# Designing a minibinder for a Chitinophaga DUF2750 protein

A tryptophan on a helix is the landmark of this site on a DUF2750 domain-containing protein from Chitinophaga. The site also takes in short strands and several acidic loops.

Target sequence: MNEHKVQSILKLSKEERYGYFVDKIVDFEKVWGLNNDGWAILGDQENSTVMPFWPEEHFAERCISEEWKGYKPQAISLQDFLDKWLPGMEKDNRLVAVFYFPELKENIIISPQELKSAIQEGQKEYL

Starting binder, 65 residues: MNLYPVLYEYISPKASEEEIEEAKEKLRKRAKELGYEDADNIEFEIEPFSFNGDDDKNKMIFVLR

Predicted starting complex, target first:
Amino acid sequence: MNEHKVQSILKLSKEERYGYFVDKIVDFEKVWGLNNDGWAILGDQENSTVMPFWPEEHFAERCISEEWKGYKPQAISLQDFLDKWLPGMEKDNRLVAVFYFPELKENIIISPQELKSAIQEGQKEYL
Amino acid sequence: MNLYPVLYEYISPKASEEEIEEAKEKLRKRAKELGYEDADNIEFEIEPFSFNGDDDKNKMIFVLR
């Protein structure tokens, strides 16, 4: 059922997936991560720590890997995301993986401040 | 850019040497369960990490790379 939606998203450009993410979290006023007594994190080739987030529960759940066995989707209010999470990650020099999929060769990686600005702009222009 | 899931374990920045070694052993055990054959030779990186900006949770993590 939801796999048809996932395959449609995977065919989108990075810009289209990014726009989808911002539009959905502004509309739903929540962001999804994966949690199991700690939040799921990713590494890059430079050993940086990157935090993944999804616009909807089923996208997060579908990305649970063997390393993330036992993790479950958990919502973060958009207000907390903007006021606490993004500033905290910026202070710690962490990046964000927006709408992460393991199948993609290039995922969207953005600074917390750039993402915060994009979300706030989307709030102004929400349809 | 290739991204991969990261194994980690929490540790207090004020952890004793005994608590540090206990955390490392937990992560080695988890690595062995996932099929890492050289788990005893894994080098750990300790990083400060704050998920939600909590000021009094100066969490450190051991990261398996």
């Amino acid at each position: 059922m939801n796999e048809h939606k996932v395959q449609s998203i995977l065919k989108l450009s990075k810009e289209e997936r990014y726009g989808y993410f911002v539009d959905k979290i502004v509309d739903f006023e929540k962001v999804w991560g994966l949690n199991n007594d700690g939040w799921a994190i990713l590494g890059d080739q430079e050993n940086s720590t990157v935090m993944p987030f999804w616009p909807e529960e089923h996208f997060a759940e579908r990305c649970i890997s063997e390393e993330w066995k036992g993790y479950k989707p958990q919502a973060i209010s958009l207000q907390d995301f903007l006021d606490k999470w993004l500033p905290g990650m910026e202070k710690d020099n962490r990046l964000v993986a927006v709408f992460y999929f393991p199948e993609l060769k290039e995922n969207i990686i953005i600074s917390p401040q750039e993402l915060k600005s994009a979300i706030q702009e989307g709030q102004k222009e929400y349809l | 850019m290739n991204l991969y899931p990261v194994l980690y374990e929490y540790i207090s920045p004020k952890a004793s040497e005994e608590e540090i070694e206990e955390a490392k052993e937990k992560l080695r055990k988890r690595a062995k369960e996932l099929g890492y054959e050289d788990a005893d030779n894994i080098e750990f990186e300790i990083e400060p990490f704050s998920f939600n900006g909590d000021d009094d949770k100066n969490k450190m993590i051991f990261v398996l790379r």

Each effect rests on a model's rating of the interface, so structures and outcomes are computed, not measured. Changes are always in the binder, and each mutant is compared with the baseline, the best design so far. Only a predicted gain replaces the baseline.

## The central loop and the N-terminal stretch

Q: What do the strand and loop changes E45T/F51V/N52F do?

A: They leave predicted binding about the same. Binder Phe51 lies against the target's Trp39, Met51 and Trp85, whereas valine reaches only Trp85. The new Phe52 keeps asparagine's contact with target Trp85 and adds Asp80 and Lys84. Position 45 has no stable contact in either form.

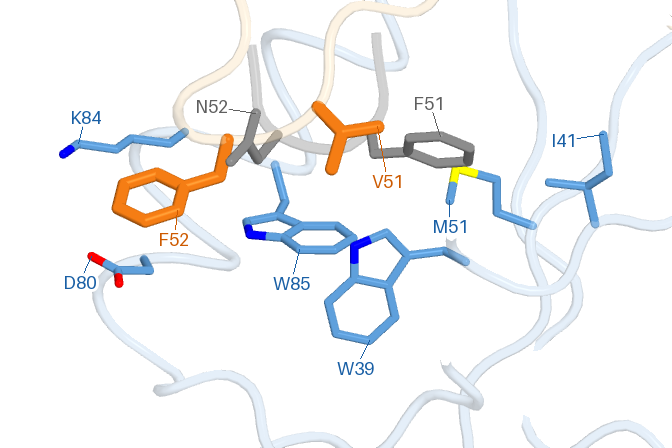
F51V/N52F, with old side chains in gray, new ones in orange and target residues, including Trp39, Met51 and Trp85, in blue. These views use one predicted model apiece and draw its polar contacts as dashes; only those that persist from model to model count as bonds in the text.

Q: How does L7K/Y36H, altering two loops, fare?

A: It is a large predicted loss. Binder Leu7 rests on target Glu67, which binder Tyr36 grazes. Lysine might seem a natural partner for glutamate, but the mutant cannot be placed reliably on the target. Nonpolar packing at position 7 may matter more than charge, though neither change is tested alone.

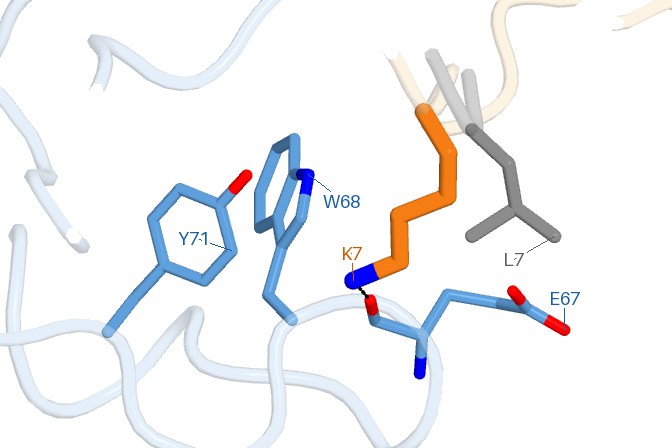
L7K beside the target's Glu67, Trp68 and Tyr71.

Q: What about E45W/F51L?

A: The pair is computed to be neutral. Binder Trp45 reaches target Asn47, while Leu51 gives up the target's Trp39 and Met51 and keeps Trp85. Again, position 51 seems to manage without a ring.

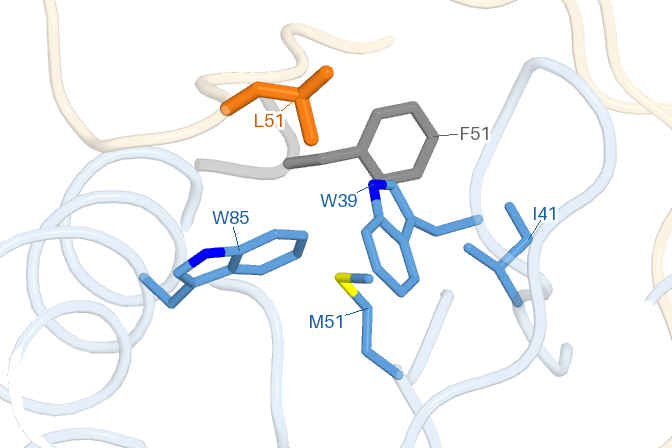
F51L near the target's Trp39, Met51 and Trp85.

Q: What follows from V6W/I61V, in the N-terminal stretch and third strand?

A: This mutant is predicted to impair binding, and its placement is uncertain. Binder Val6 pairs its backbone with target Ile41 and nestles against Ile41 and Leu42, whereas binder Ile61 has no lasting contact. A bulky tryptophan may disrupt that pairing, although I61V could also disturb the fold.

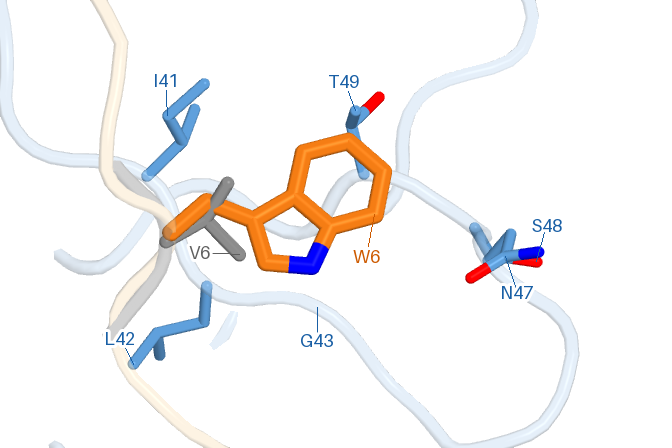
V6W with the target's Ile41, Leu42 and Gly43.

## The chain ends and outlying positions

Q: How does M1N/L34V, at the N-terminus and in the helix, compare?

A: It is a predicted gain and becomes the baseline. Binder Met1 leans on target Asp44, but Asn1 instead hydrogen-bonds to the target's Asn107 and Pro102 backbone. Binder Asn2 also engages target Lys105, Glu106 and Asn107, while binder Pro48 loses its bond to target Arg94. Val34 keeps leucine's contacts with target Glu66 and Glu67, so the polar terminus is a plausible but unproven cause.

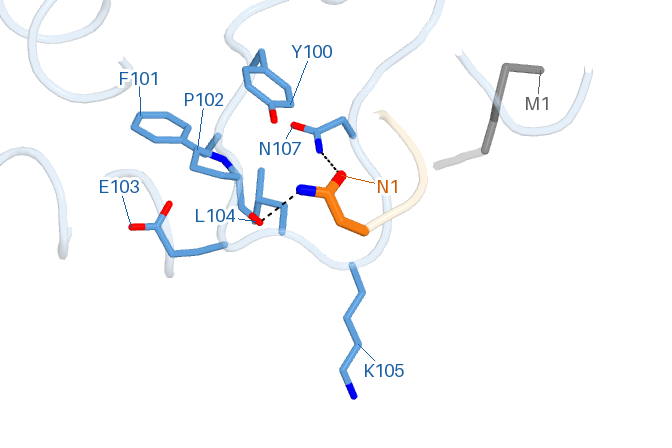
M1N, with the old binder laid onto the new pose, near target Pro102, Lys105 and Asn107.

Q: What comes of the loop changes G53Q/L64K?

A: They are expected to help, and both carry forward. Lys64 reaches target Asn47, a polar neighbor that leucine does not engage, while position 53 has no stable partner. The binder's Arg30 and Tyr36 gain hydrogen bonds to target Glu67 as some N-terminal contacts fall away, so the benefit may be indirect.

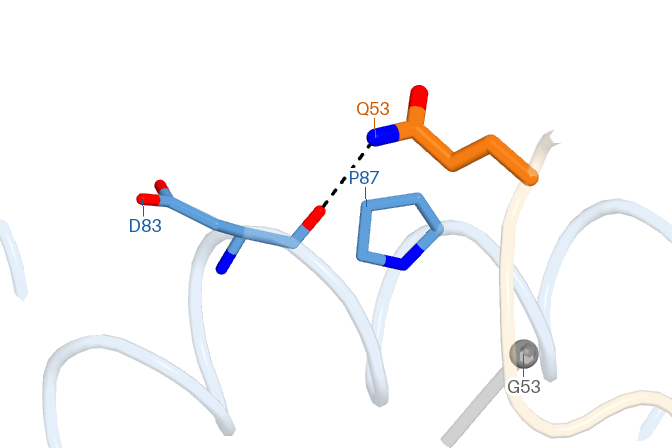
G53Q, with the old binder laid onto the new pose, near target Asp83 and Pro87.

Q: Does D55E, lengthening an acidic loop residue, matter?

A: It makes no clear predicted difference. Neither side chain holds on to the target, which probably explains the tolerance, although binder Arg30 loses its bond to the backbone of target Glu67.

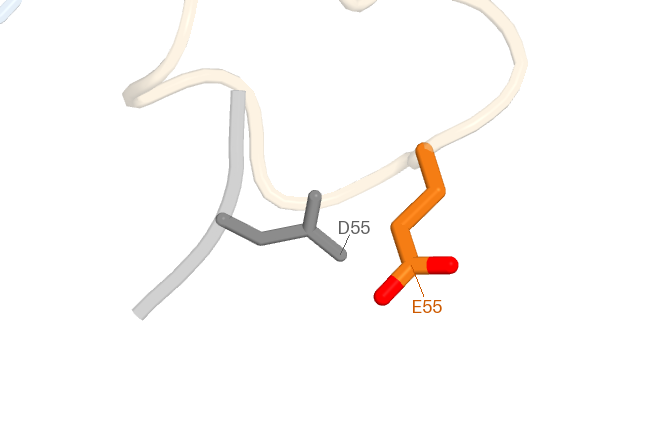
D55E, with the old binder laid onto the new pose and no target residue close enough to draw.

## Around the target's Gly43 and Trp85

Q: What does Y4H/V34L/F62Y do across the N-terminal stretch, helix and third strand?

A: Predicted binding holds level. His4 keeps the backbone pairing with target Gly43 but drops tyrosine's contacts with Asp44 and Asn47. Binder Tyr62 adds a hydrogen bond to the backbone of target Asn47, and position 34 keeps its partners. These shifts may cancel, or each may be minor.

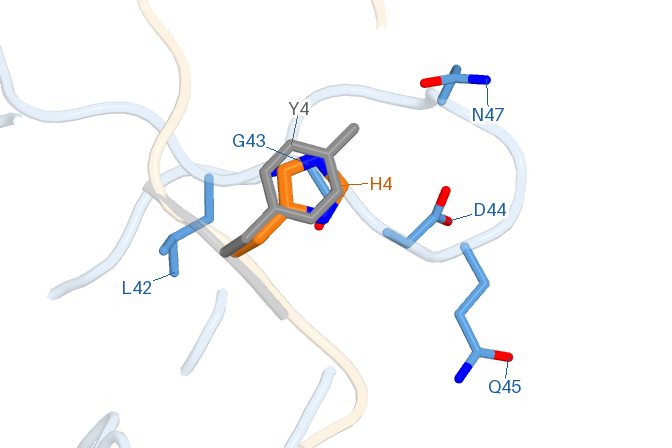
Y4H beside the target's Gly43, Asp44 and Asn47.

Q: And S50H/Q53G, in the central loop?

A: The result is neither a predicted gain nor a loss. His50 retains serine's hydrogen bonds to target Asp92 and adds packing against Gly88, Lys91 and Asp92, while Gly53 skims target Lys84. Nearby, binder Glu47, Pro48 and Phe49 lose contacts, perhaps offsetting the added packing.

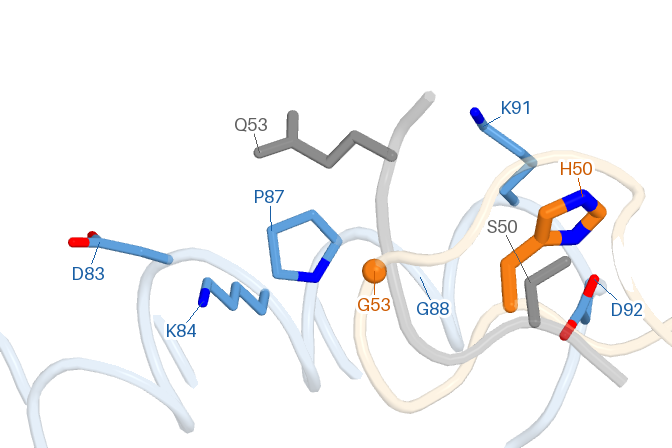
S50H/Q53G with the target's Lys84, Gly88, Lys91 and Asp92.

Q: What happens with F51S alone?

A: It is computed to be neutral. In this baseline, binder Phe51 touches target Trp85, and serine keeps no steady contact. This single change suggests that the ring adds little, however attractive it looks beside a tryptophan.

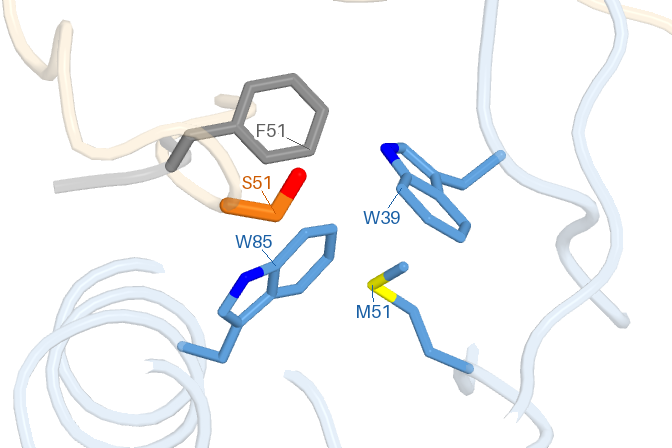
F51S near the target's Trp39, Met51 and Trp85.

Q: What is the effect of Y4F, which removes a hydroxyl?

A: Binding is expected to stay much the same. Phe4 loses tyrosine's packing and its bonds to target Asp44 and Asn47, but preserves the backbone bond with Gly43. The main chain appears to do the useful work here.

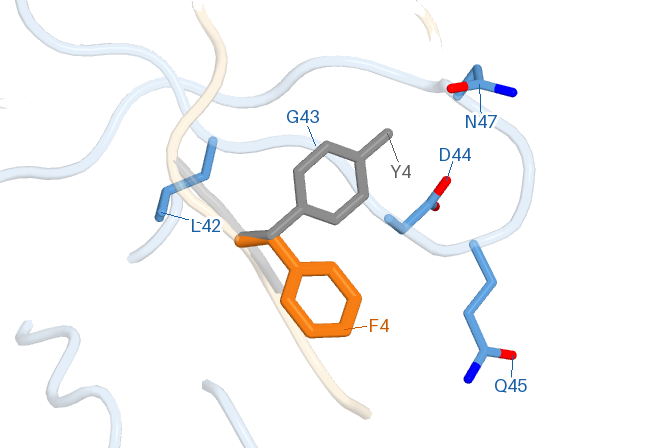
Y4F alongside the target's Gly43, Asp44 and Asn47.

Q: How does Y4R/V34L fare?

A: It is computed to be favorable and becomes the baseline. Arg4 retains only the backbone bond with target Gly43, and Leu34 still meets target Glu66 and Glu67. Binder Leu3 gains a backbone bond to target Tyr100, but that also appears with the neutral Y4F, so the contacts do not explain the gain. Positive charge may suit the region around target Asp44, though no salt bridge is seen.

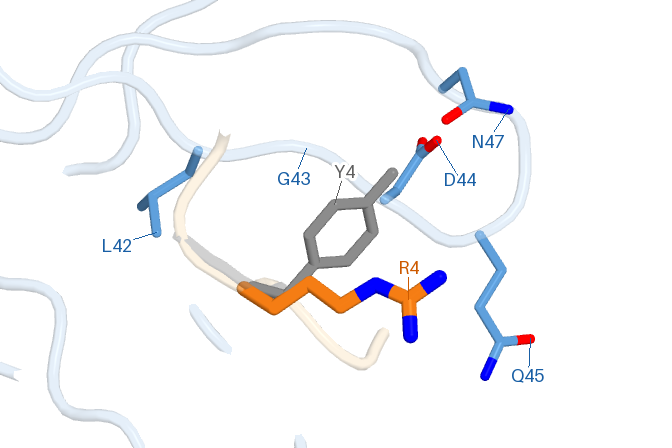
Y4R with the target's Gly43, Asp44 and Gln45.

## Along the target's Trp39 and Asn107 loops

Q: What does V in place of Y, the change Y8V, do in the first strand?

A: It is predicted to improve binding and is kept. Tyr8 packs against target Trp39 and Ile41 and bonds to the Trp39 backbone, whereas valine touches only Ile41. Binder Tyr10 takes over that hydrogen bond, and both it and binder Phe49 settle against Trp39, with Phe49 leaving target Ile41 and Arg94. A small, strand-favoring residue probably gives its neighbors room.

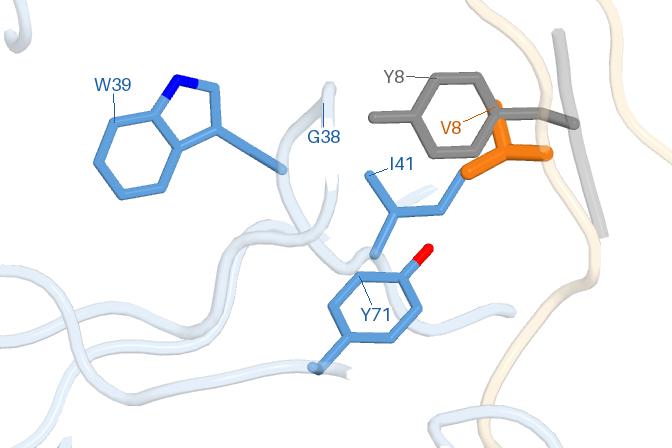
Y8V near the target's Gly38, Trp39 and Ile41.

Q: What about N1E/E47L/F62Y, at the terminus and in two strands?

A: The combination is expected to hurt. Glu1 loses asparagine's backbone pairing with target Lys105. Leu47 cannot make glutamate's salt bridge to target Arg94 or its hydrogen bond to Thr49. Tyr62 trades packing on target Ile41 for a bond to the Asn47 backbone. The lost polar contacts are plausible causes, but their shares cannot be separated.

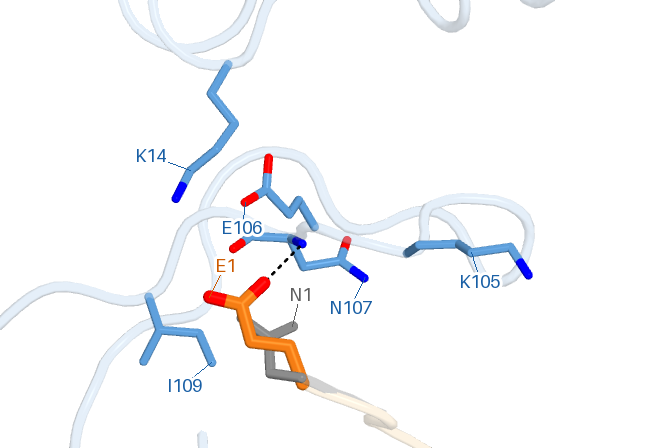
N1E beside the target's Lys105, Glu106, Asn107 and Ile109.

Q: What results from swapping amide lengths with N1Q/Q53N?

A: Predicted binding hardly moves. Gln1 lets go of target Lys105, Glu106 and Asn107, keeping only Ile109. Asn53 hydrogen-bonds to target Lys84, where glutamine merely brushed target Gln74. Either this compensates, or the terminal contacts matter less than they seem to.

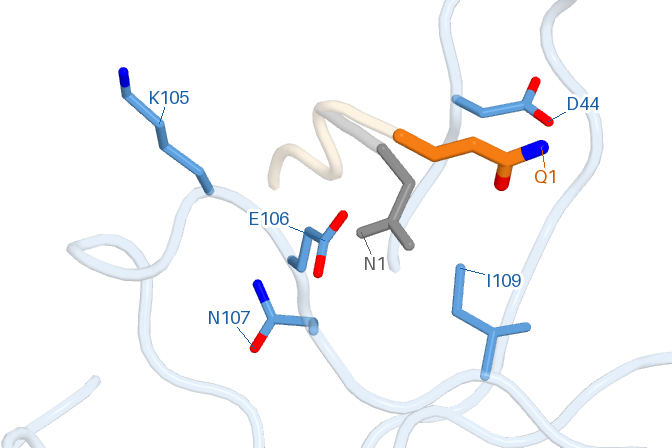
N1Q with the target's Lys105, Asn107 and Ile109.

Q: How do the loop changes N1M/R4Y/K57H compare?

A: Together they are computed to be unfavorable. Met1 leaves the target's Lys105 to Asn107 segment, and both Met1 and Tyr4 lie against target Asp44. His57 loses lysine's salt bridge to target Asp37. Removing positive charges near an acidic surface may outweigh the regained packing, though the terminus could also contribute.

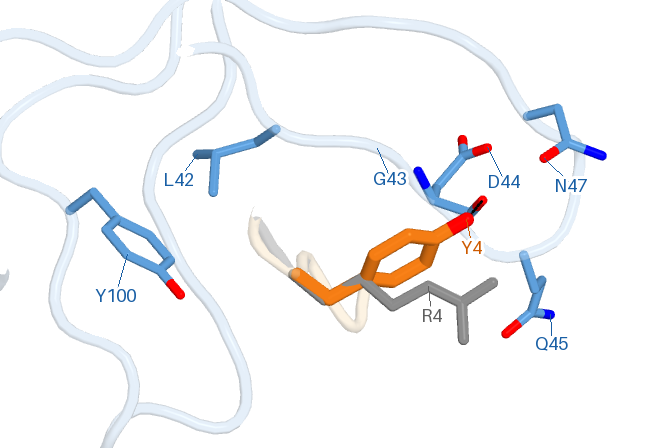
R4Y near the target's Gly43, Asp44 and Tyr100.

Q: What does Y10F do in the first strand?

A: Little changes in predicted binding. Phe10 cannot bond to the backbone of target Trp39, but it still covers Gly38 and Trp39 and also reaches Ile41. Ring packing seems sufficient here.

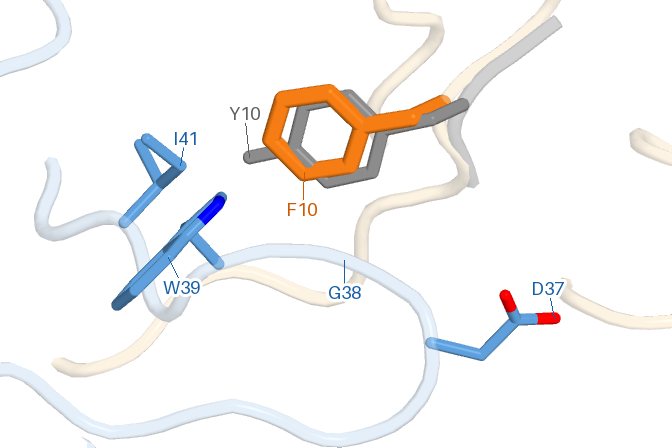
Y10F beside the target's Gly38, Trp39 and Ile41.

## The loop facing the target's tryptophans

Q: What comes of P13E/F51A/N52G, all in loops?

A: A predicted gain makes this the baseline. Ala51 keeps target Trp85 while giving up Gly88 and Met89. Position 52 exchanges a glancing contact with target Trp39 for one with Trp85, and position 13 has no steady partner. Binder Phe49, Gln53 and Lys57 gain packing on target Trp85, Lys84 and Asp37, respectively. Smaller residues may let the loop fit better, but no change is isolated.

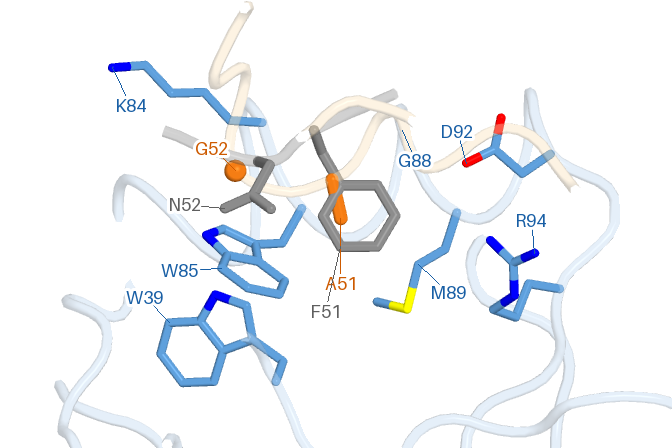
F51A/N52G with the target's Trp39, Lys84, Trp85 and Met89.

Q: And F49K/G52S, in the same central loop?

A: This pair is predicted to impair binding. Phe49 sits among the target's Trp39, Met51 and Trp85, whereas lysine only grazes Asp92 and Arg94. Ser52 gains packing and a backbone bond with target Trp85, but binder Pro48, Ala51 and Gln53 lose their earlier packing. Withdrawing a ring from a hydrophobic patch is the likeliest cause, although losing glycine's flexibility may contribute.

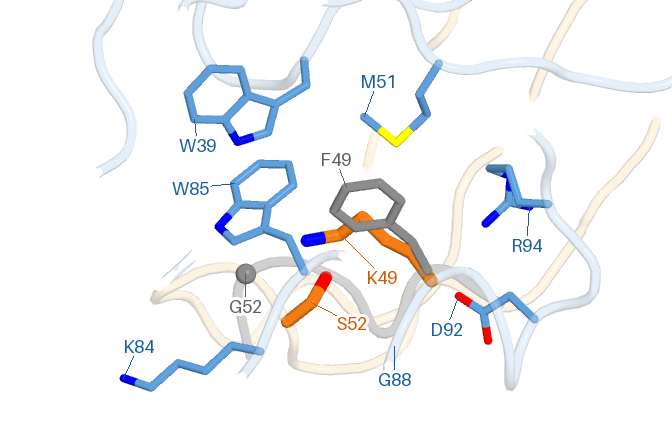
F49K/G52S near the target's Trp39, Met51, Trp85 and Arg94.

## The whole interface

The best design is the baseline reached with P13E/F51A/N52G, a large predicted gain over the start. It carries M1N/Y4R/Y8V/P13E/F51A/N52G/G53Q/L64K, with position 34 back at leucine.

Final sequence: NNLRPVLVEYISEKASEEEIEEAKEKLRKRAKELGYEDADNIEFEIEPFSAGQDDDKNKMIFVKR

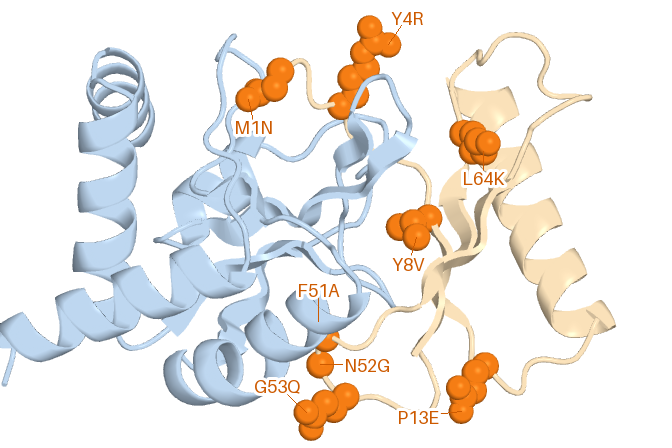
The final complex, with the target pale blue, the binder pale orange and side chains that differ from the start as orange spheres.

The predictions favor a binder whose positions 4 and 6 pair their backbones with the target's Gly43 and Ile41. Around that pairing they favor aliphatic residues at 6 and 7, valine at 8 and an aromatic ring at 10. In the central loop, the preferred arrangement puts binder Phe49 against target Trp39, Met51 and Trp85, with small residues at 51 and 52.

The favored polar contacts, inferred mostly from combined changes, join binder Asn1 to target Lys105 and Asn107, binder Glu47 to target Arg94, and binder Lys57 to target Asp37. Arginine at 4 and lysine at 64 also accompany predicted gains. With the same caution, the predictions argue against great bulk at 6, lysine at 7 or 49, and giving up the salt bridges at 47 and 57.